Substitutions in a minibinder against a LytTR-type domain

A lysine set on a strand among hydrophobic residues marked the binding site on the target, an HTH LytTR-type domain-containing protein from Chitinophagaceae. All structures and binding outcomes described here were computed rather than measured.

Target sequence: MKGAHLSVVPGDMYGSVERDMFSAYAMPYVQMSATQPEPKRTRVIVRLGTEYFVLPALQVMMFYTVNKIVFCITNTGKKYVVEGTNLNQLMEELPPQLFFRANRQVIINIHFIQSFKPIGNGRIQINMQLDIFQPIQVSQENASEFRRWVGQL

Starting minibinder, 64 residues: QKLLEEGIYAVKNFLVSIIPYDDDWIVDALDLSDDEGDYIMVKVKTEEDAKRVMELMIKILEAQ

Computed backbone of the complex, before any changes:
Amino acid sequence: MKGAHLSVVPGDMYGSVERDMFSAYAMPYVQMSATQPEPKRTRVIVRLGTEYFVLPALQVMMFYTVNKIVFCITNTGKKYVVEGTNLNQLMEELPPQLFFRANRQVIINIHFIQSFKPIGNGRIQINMQLDIFQPIQVSQENASEFRRWVGQL
Amino acid sequence: QKLLEEGIYAVKNFLVSIIPYDDDWIVDALDLSDDEGDYIMVKVKTEEDAKRVMELMIKILEAQ
């Protein structure tokens, strides 16, 4: 019975890359290059003071950052600290059909957009569904991506 | 005020809030009007002091 040997192959897919794989075999080696979809994040760990809570990600209206601390506001209007993350990491983990990085400070959830309008200089103003207007701007550089994102179904 | 009891308040283009953080309290105001991300953040030891800081912060921002 022949032993299996697992090796790491660089991400260049145009040709086979052979490494010295000893305890070597003259054999095809198994490369797991299957793109395994990363599981998208469905929950967030948040806290108030020293108490931790687990929230469904879909209940978060927005994430935002102040002085390297990440906060979120939920559909009930309640604010929490989001543990152990930053907005770049959140955008990699969250479902992209639901969440959009509006600007450097804010990620928004599409289900909680009330309306949006252009406001000059290629920017867009977003009104969220909270009773009190907290207008959020989509930067000029993100505006065309926002229009594509909000219009896709 | 309802927002004060819920700990979130909109003052012009600022989102002002109060939240417990570890054994302390954070009061912060974030300018949402552009991509600059201007902010004020104050950390204090007690909820009572945090509420006083937030009330002052709101008054200052409203006067602009």
């Amino acid at each position: 019975m022949k032993g299996a040997h697992l090796s790491v192959v660089p991400g260049d897919m145009y040709g086979s890359v052979e490494r010295d794989m000893f305890s070597a075999y003259a054999m095809p080696y198994v490369q797991m290059s299957a793109t395994q979809p990363e599981p998208k994040r469905t929950r967030v760990i948040v806290r108030l003071g020293t108490e931790y809570f687990v929230l469904p990600a879909l209940q978060v209206m927005m994430f935002y950052t102040v002085n390297k601390i990440v906060f979120c506001i939920t559909n009930t209007g309640k604010k929490y600290v989001v543990e152990g993350t930053n907005l770049n990491q959140l955008m990699e983990e969250l479902p992209p059909q639901l969440f959009f990085r509006a600007n450097r400070q804010v990620i928004i959830n599409i289900h909680f957009i009330q309306s949006f309008k252009p406001i000059g200089n290629g920017r867009i103003q977003i009104n969220m569904q909270l009773d009190i207007f907290q207008p959020i701007q989509v930067s000029q550089e993100n505006a065309s991506e926002f229009r594509r994102w909000v219009g896709q179904l | 005020q309802k927002l004060l009891e819920e700990g979130i308040y909109a003052v012009k283009n600022f989102l002002v809030s109060i939240i417990p953080y570890d054994d302390d309290w954070i009061v912060d105001a974030l300018d949402l009007s552009d991509d600059e991300g201007d902010y004020i953040m104050v950390k204090v030891k007690t909820e009572e002091d945090a509420k006083r800081v937030m009330e002052l912060m709101i008054k200052i921002l409203e006067a602009q």

That lysine, target K79, initially met binder I8, S17, I19 and D28. Each design was made from, and compared with, the best one so far, called the working design. Substitutions always refer to the binder.

Design 1. L3Q/E5N/A29I changed strand residues with little part in the interface: L3 grazed target I132, while E5 and A29 had no stable contact. The set was predicted to leave a poorer binder. N5 hydrogen-bonded to the backbone of target G77, and Q3 and I29 made no lasting contact. These contacts did not explain the decline.

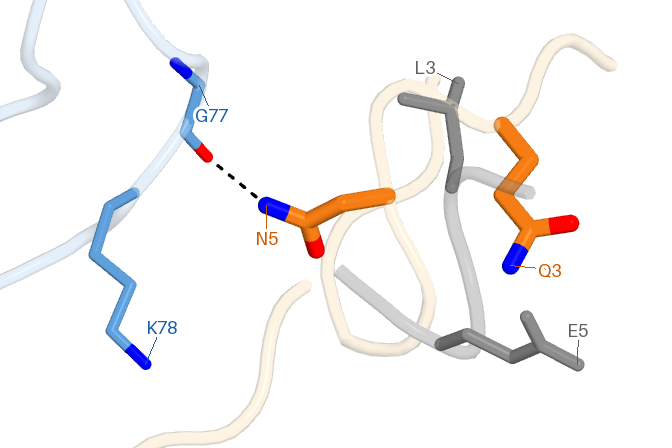
E5N and L3Q near target G77 and K78, with old side chains gray, new ones orange and target residues blue. Only one of the repeated predictions is pictured each time, with dashes for its possible hydrogen bonds; the text counts only contacts that most of the models share.

Design 2. P20S/L32V/D35F replaced a strand proline lying against target L48 and G49, a loop leucine skimming target V106 and Q134 to Q137, and a loop aspartate touching target S139 near the like-charged E141. Predicted affinity fell sharply. S20 kept the backbone hydrogen bond to target G49 but lost the proline's packing, V32 rested on target Q134, and F35 only brushed target R104. Lost packing and a largely unpartnered aromatic ring may both have contributed.

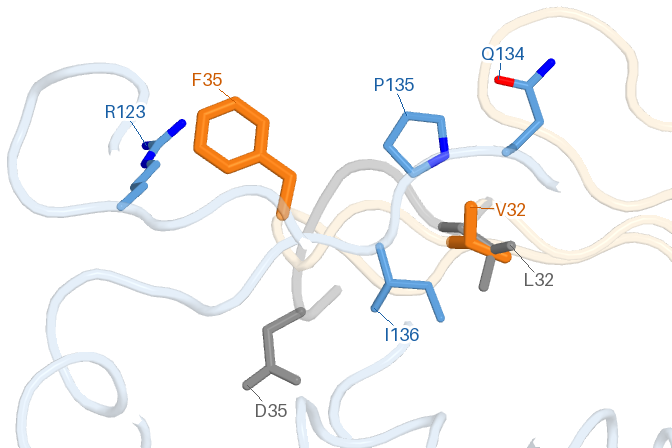
D35F and L32V beside target R123, Q134, P135 and I136.

Design 3. In E5N/A10M/Y39N, E5 had no stable partner, strand residue A10 grazed target I132 to Q134, and loop residue Y39 touched target V66 and N67. The set likely made the binder tighter, and it became the working design. N5 hydrogen-bonded to the backbone of target T76 and G77, M10 packed against target F133 and Q134, and N39 hydrogen-bonded to target Q105. Methionine plausibly reached surface that alanine could not. E5N had also appeared in design 1, so it did not ensure a gain.

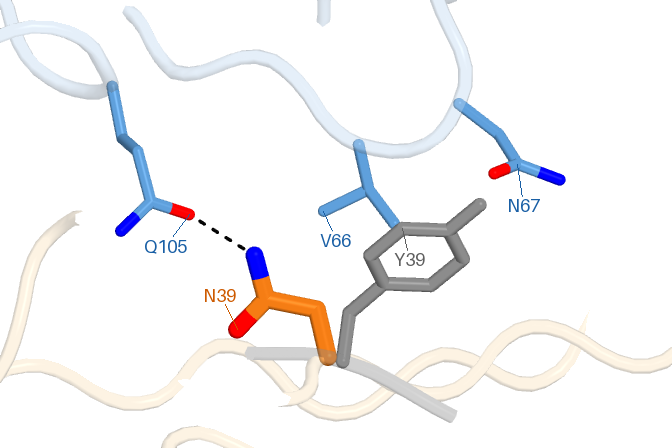
Y39N with target V66, N67 and Q105.

Design 4. I19K/E36D altered a strand isoleucine nestled against target L48, F71, K79 and Y80, and a loop glutamate at the fringe of target R104 and Q105. The variant was predicted to bind far worse than the working design. No reliable pose emerged. Placing a positive charge in a hydrophobic patch, next to the target's lysine, seemed the likelier cause.

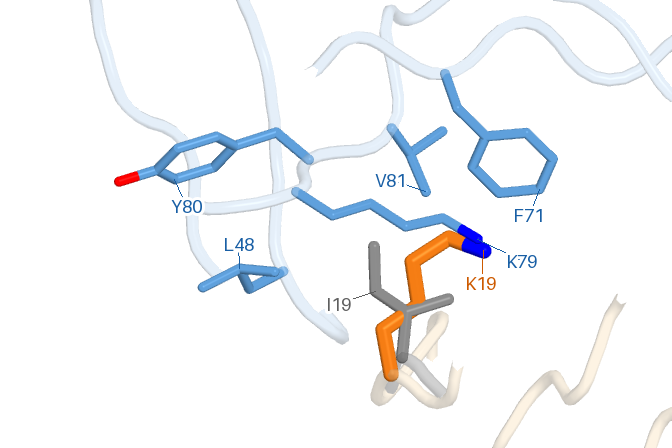
I19K laid onto the earlier pose, with target L48, F71, K79, Y80 and V81.

Design 5. L30F/S33G/I60S changed strand residue L30, which lay on target Y64, V66 and Q105, loop residue S33, which grazed target Q137, and helix residue I60, which had no stable contact. The set appeared to boost predicted binding and was carried forward. F30 kept the leucine's partners and added target V106, while the G33 backbone hydrogen-bonded to target Q137. The larger ring may have filled this surface better, although no substitution was tested alone.

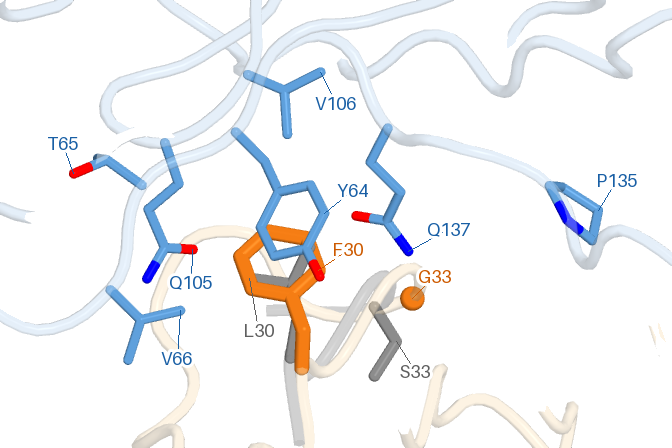
L30F and S33G with target Y64, V66, Q105, V106 and Q137.

Design 6. N5S/D22N replaced the asparagine bonded to the backbone of target T76 and G77, and a loop aspartate that formed a salt bridge with target R47. The pair was likely a wash for predicted binding and was not kept. S5 still bonded to target G77. N22 hydrogen-bonded to target R47 and retained the backbone bond to target G49, suggesting that neutral polar contacts sufficed here.

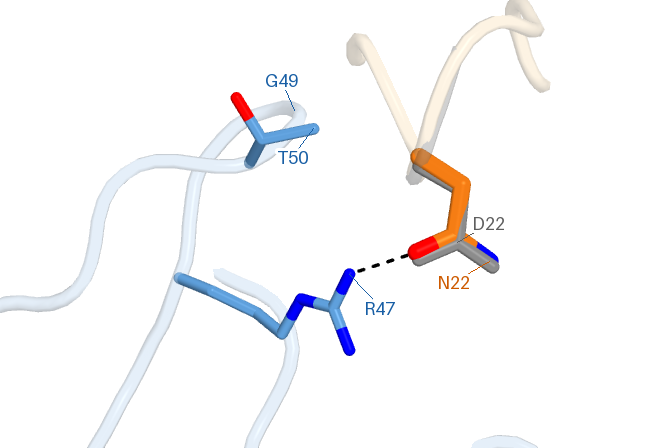
D22N with target R47, G49 and T50.

Design 7. D22K/I40D/M41L changed the same aspartate, the noncontacting strand residue I40, and its neighbor M41, which lay across target V66, N67, I69 and F71. Binding was predicted to be essentially unchanged, and the working design stood. K22 packed against target R47 and kept the backbone bond, D40 grazed target V66, and L41 retained methionine's hydrophobic partners. The salt bridge again looked dispensable, though new contacts from binder Y21 to target R47 and E83 may have compensated.

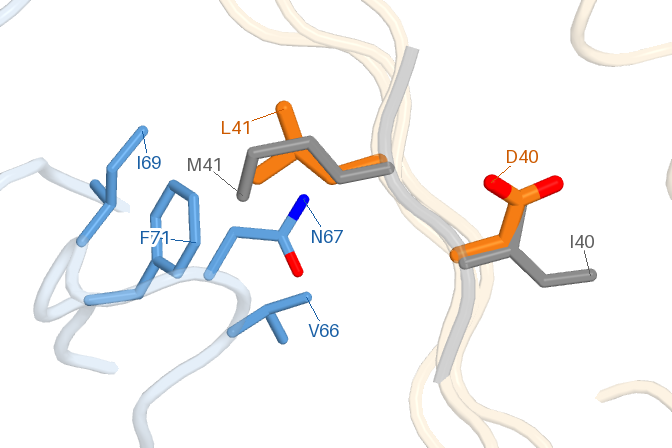
M41L and I40D with target V66, N67, I69 and F71.

Design 8. L4F/I19E/P20G altered strand residue L4, which rested on target I132 and F133, together with I19 and P20, which covered the patch around target L48. The set seemed to diminish predicted affinity greatly, and the binder could not be placed with confidence. Both charges had now fared badly at position 19, pointing to a need for a hydrophobic side chain, although glycine could also have loosened the strand.

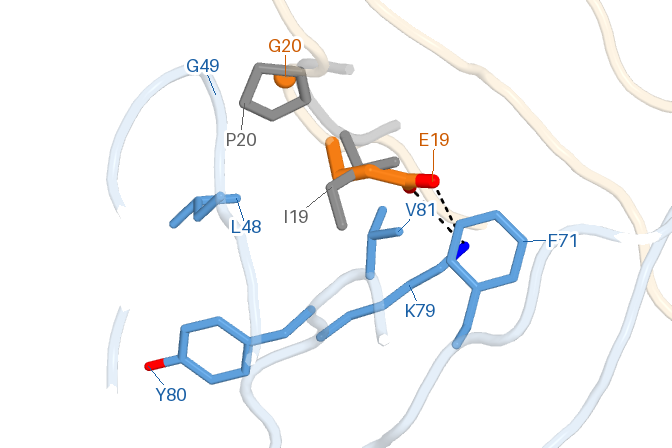
I19E and P20G with target L48, G49, F71 and K79.

Design 9. L15I/S17Q changed two residues on one strand: L15 packed against target Y64 and I73, and S17 hydrogen-bonded to target K79. The pair likely made the binder much looser than the working design. The model gave no dependable pose, so the cause remained uncertain. Isoleucine's branching near the backbone or glutamine's extra length may have spoiled a close fit.

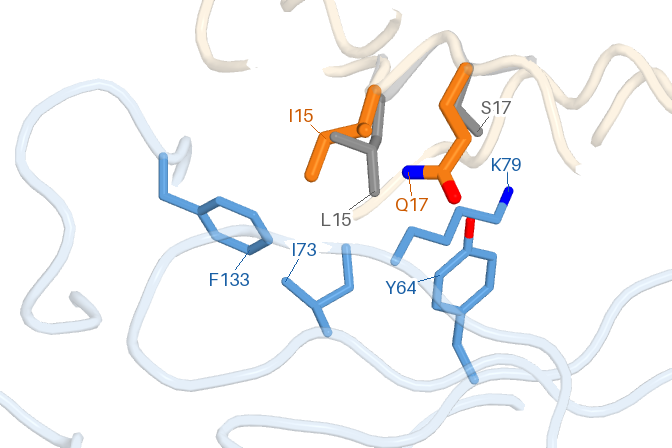
L15I and S17Q laid onto the earlier pose, with target Y64, I73, K79 and F133.

Design 10. I8V/M41L shortened a strand isoleucine lying on target K78 and K79 and replaced the methionine spanning target V66, N67, I69 and F71. The variant was predicted to bind better and became the working design. V8 only brushed target G77 and K79, and L41 packed against target V66 and F71. Both touched less than before, so their own contacts did not explain the gain. A slight resettling was possible, since binder L4 now reached target L130 and binder Y21 reached target R47.

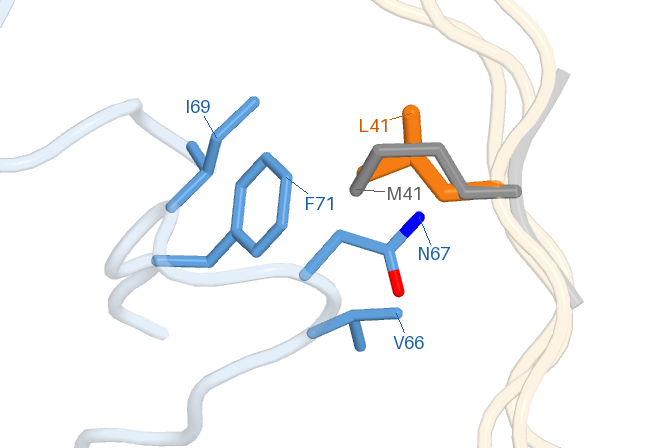
M41L with target V66, N67, I69 and F71.

Design 11. In L3A/G33N/N39S, L3 grazed target I132, G33 grazed target P135 and Q137, and N39 rested on target V66. The set appeared to compromise predicted binding. The new residues made much the same contacts, but packing was lost between binder L4, M10 and L32 and target L130, I132 and M62, respectively. The effect may therefore have been indirect.

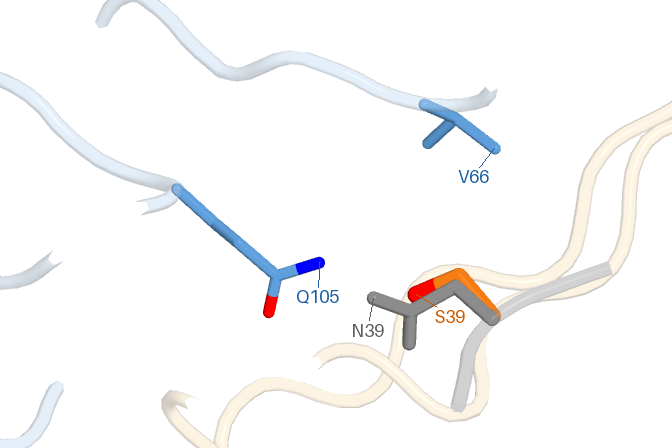
N39S with target V66 and Q105.

Design 12. I26E/E36K replaced a strand isoleucine packed against target F71 and a loop glutamate near the like-charged target E141. The pair was likely a setback for predicted binding. E26 stayed on target F71 and formed a salt bridge with target K79, while K36 only grazed target Q105. The charges looked better matched, but stripping water from a carboxylate beside an aromatic ring may have cost more than the bridge returned.

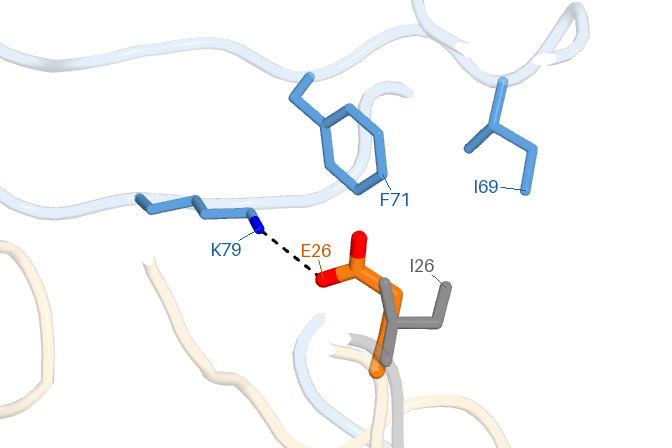
I26E with target I69, F71 and K79.

Design 13. E6L/K12E/P20R changed loop residue E6, which formed a salt bridge with target K78, loop residue K12, which skimmed target Q134, and the proline on target L48 and G49. The set was predicted to leave a far poorer binder. L6 had no stable partner, and E12 still skimmed target Q134. R20 kept its contacts with target G49 but not L48. The lost bridge and the lost proline packing were both plausible causes.

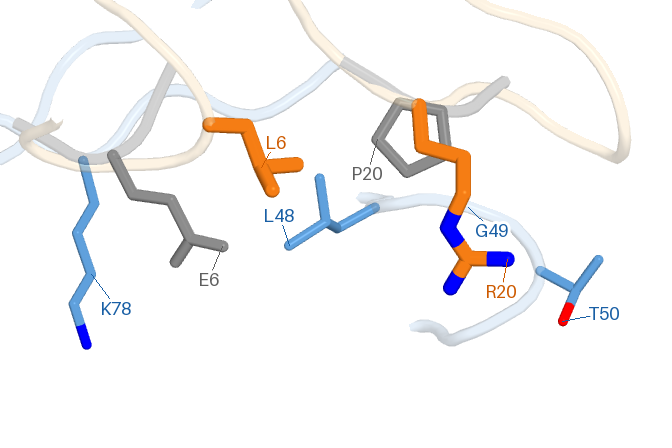
P20R and E6L with target L48, G49, T50 and K78.

Design 14. M10V/P20K/F30V replaced M10, on target I132 to Q134, P20, on target L48 and G49, and F30, on target Y64, V66, Q105 and V106. Affinity seemed much diminished in the model. V10 no longer reached target I132, K20 missed target L48, and V30 gave up target Q105 and V106, though its backbone bonded to target Q134. Thinner packing across these patches probably accounted for the drop.

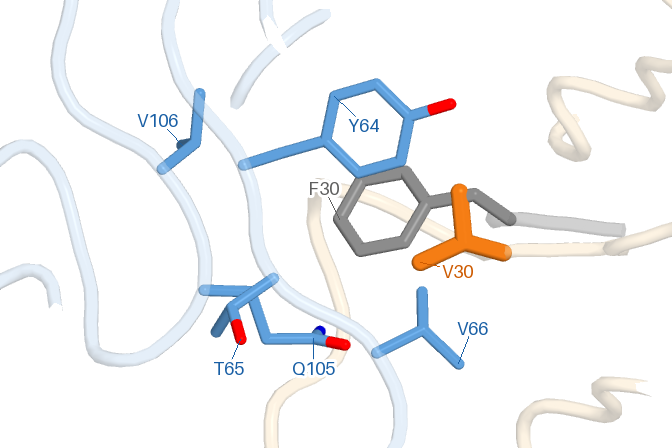
F30V with target Y64, T65, V66, Q105 and V106.

Design 15. S17Y/D22R/F30I changed the serine bonded to target K79, the aspartate paired with target R47, and the phenylalanine spanning target Y64 to V106. The set likely made the binder far looser, and no trustworthy pose was found. Because design 7 had tolerated a positive charge at position 22, crowding by Y17 or reduced coverage by I30 seemed the more probable explanation.

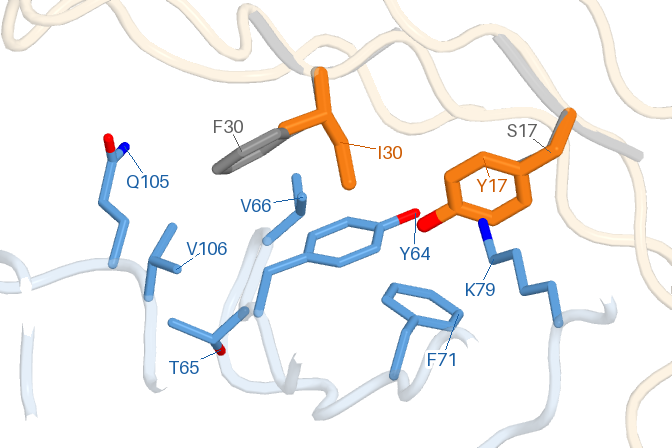
F30I and S17Y laid onto the earlier pose, with target Y64, V66, K79, Q105 and V106.

Design 16. Q1M/G33A altered the noncontacting first residue and the loop glycine that brushed target P135 and Q137. The variant was predicted to bind about as well as the working design, which was retained. M1 found no steady partner, and A33 made a backbone hydrogen bond to target Q137. Position 33 apparently had room for a methyl group.

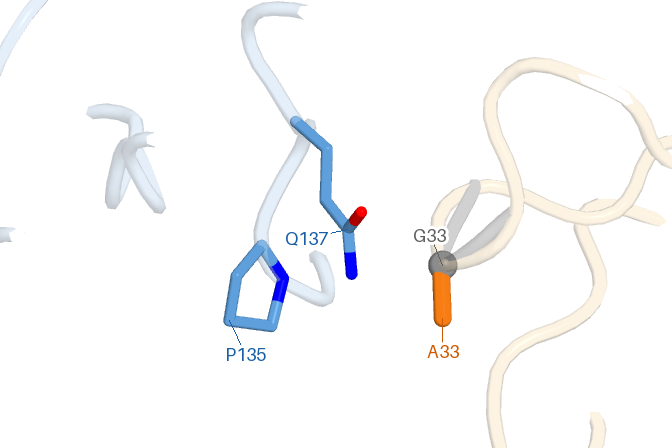
G33A with target P135 and Q137.

Design 17. N5D/F30L/G33S replaced N5, which bonded to the backbone of target T76 and touched G77 and K78, and restored the starting residues in place of F30, on the target Y64 patch, and G33, near target Q137. The set appeared to weaken predicted binding. D5 kept only target K78, L30 lacked target V66 and V106, and S33 bonded through its backbone to target Q137. The losses at positions 5 and 30 were the likeliest causes.

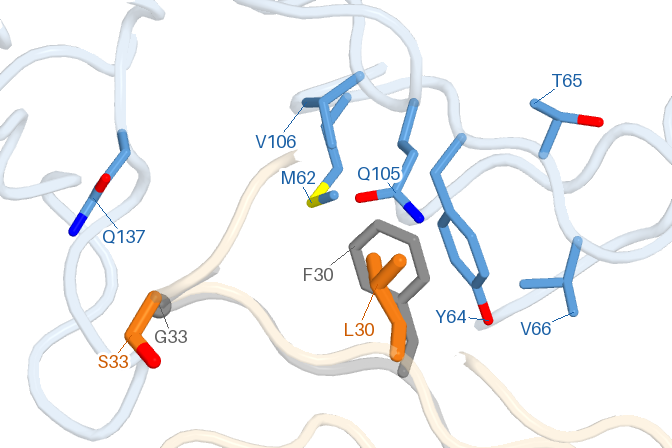
F30L and G33S with target Y64, V66, Q105, V106 and Q137.

Design 10 was the best overall. It carried E5N/I8V/A10M/L30F/S33G/Y39N/M41L/I60S, had a confidently modelled interface, and was predicted to bind far better than the starting design.

Final sequence: QKLLNEGVYMVKNFLVSIIPYDDDWIVDAFDLGDDEGDNILVKVKTEEDAKRVMELMIKSLEAQ

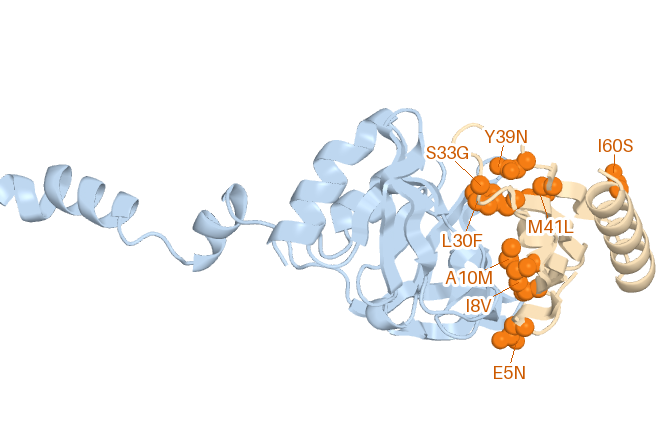
The final complex, with the target pale blue, the binder pale orange and side chains that differ from the start shown as orange spheres.

Although substitutions were always tested in groups, the predictions favored a consistent set of hydrophobic contacts. These were binder I19 and P20 around target L48, I26 and L41 on target F71, L15 and the aromatic F30 on target Y64, and L4 and M10 on target I132 and F133. Among polar residues, they favored a small hydrogen-bonding side chain at binder position 17 facing target K79, and N5 or S5 against the target backbone near G77. The best design also paired binder E6 and D28 with target K78 and K79. Position 22 accepted aspartate, asparagine or lysine, each keeping the backbone bond to target G49, and position 33 accepted glycine or alanine.

The predictions argued against a charge at binder position 19 or 26, a larger side chain at 17, a smaller one at 30, and replacing P20. In the models, this target favored well-fitted hydrophobic packing, and an added salt bridge did not by itself ensure a better design.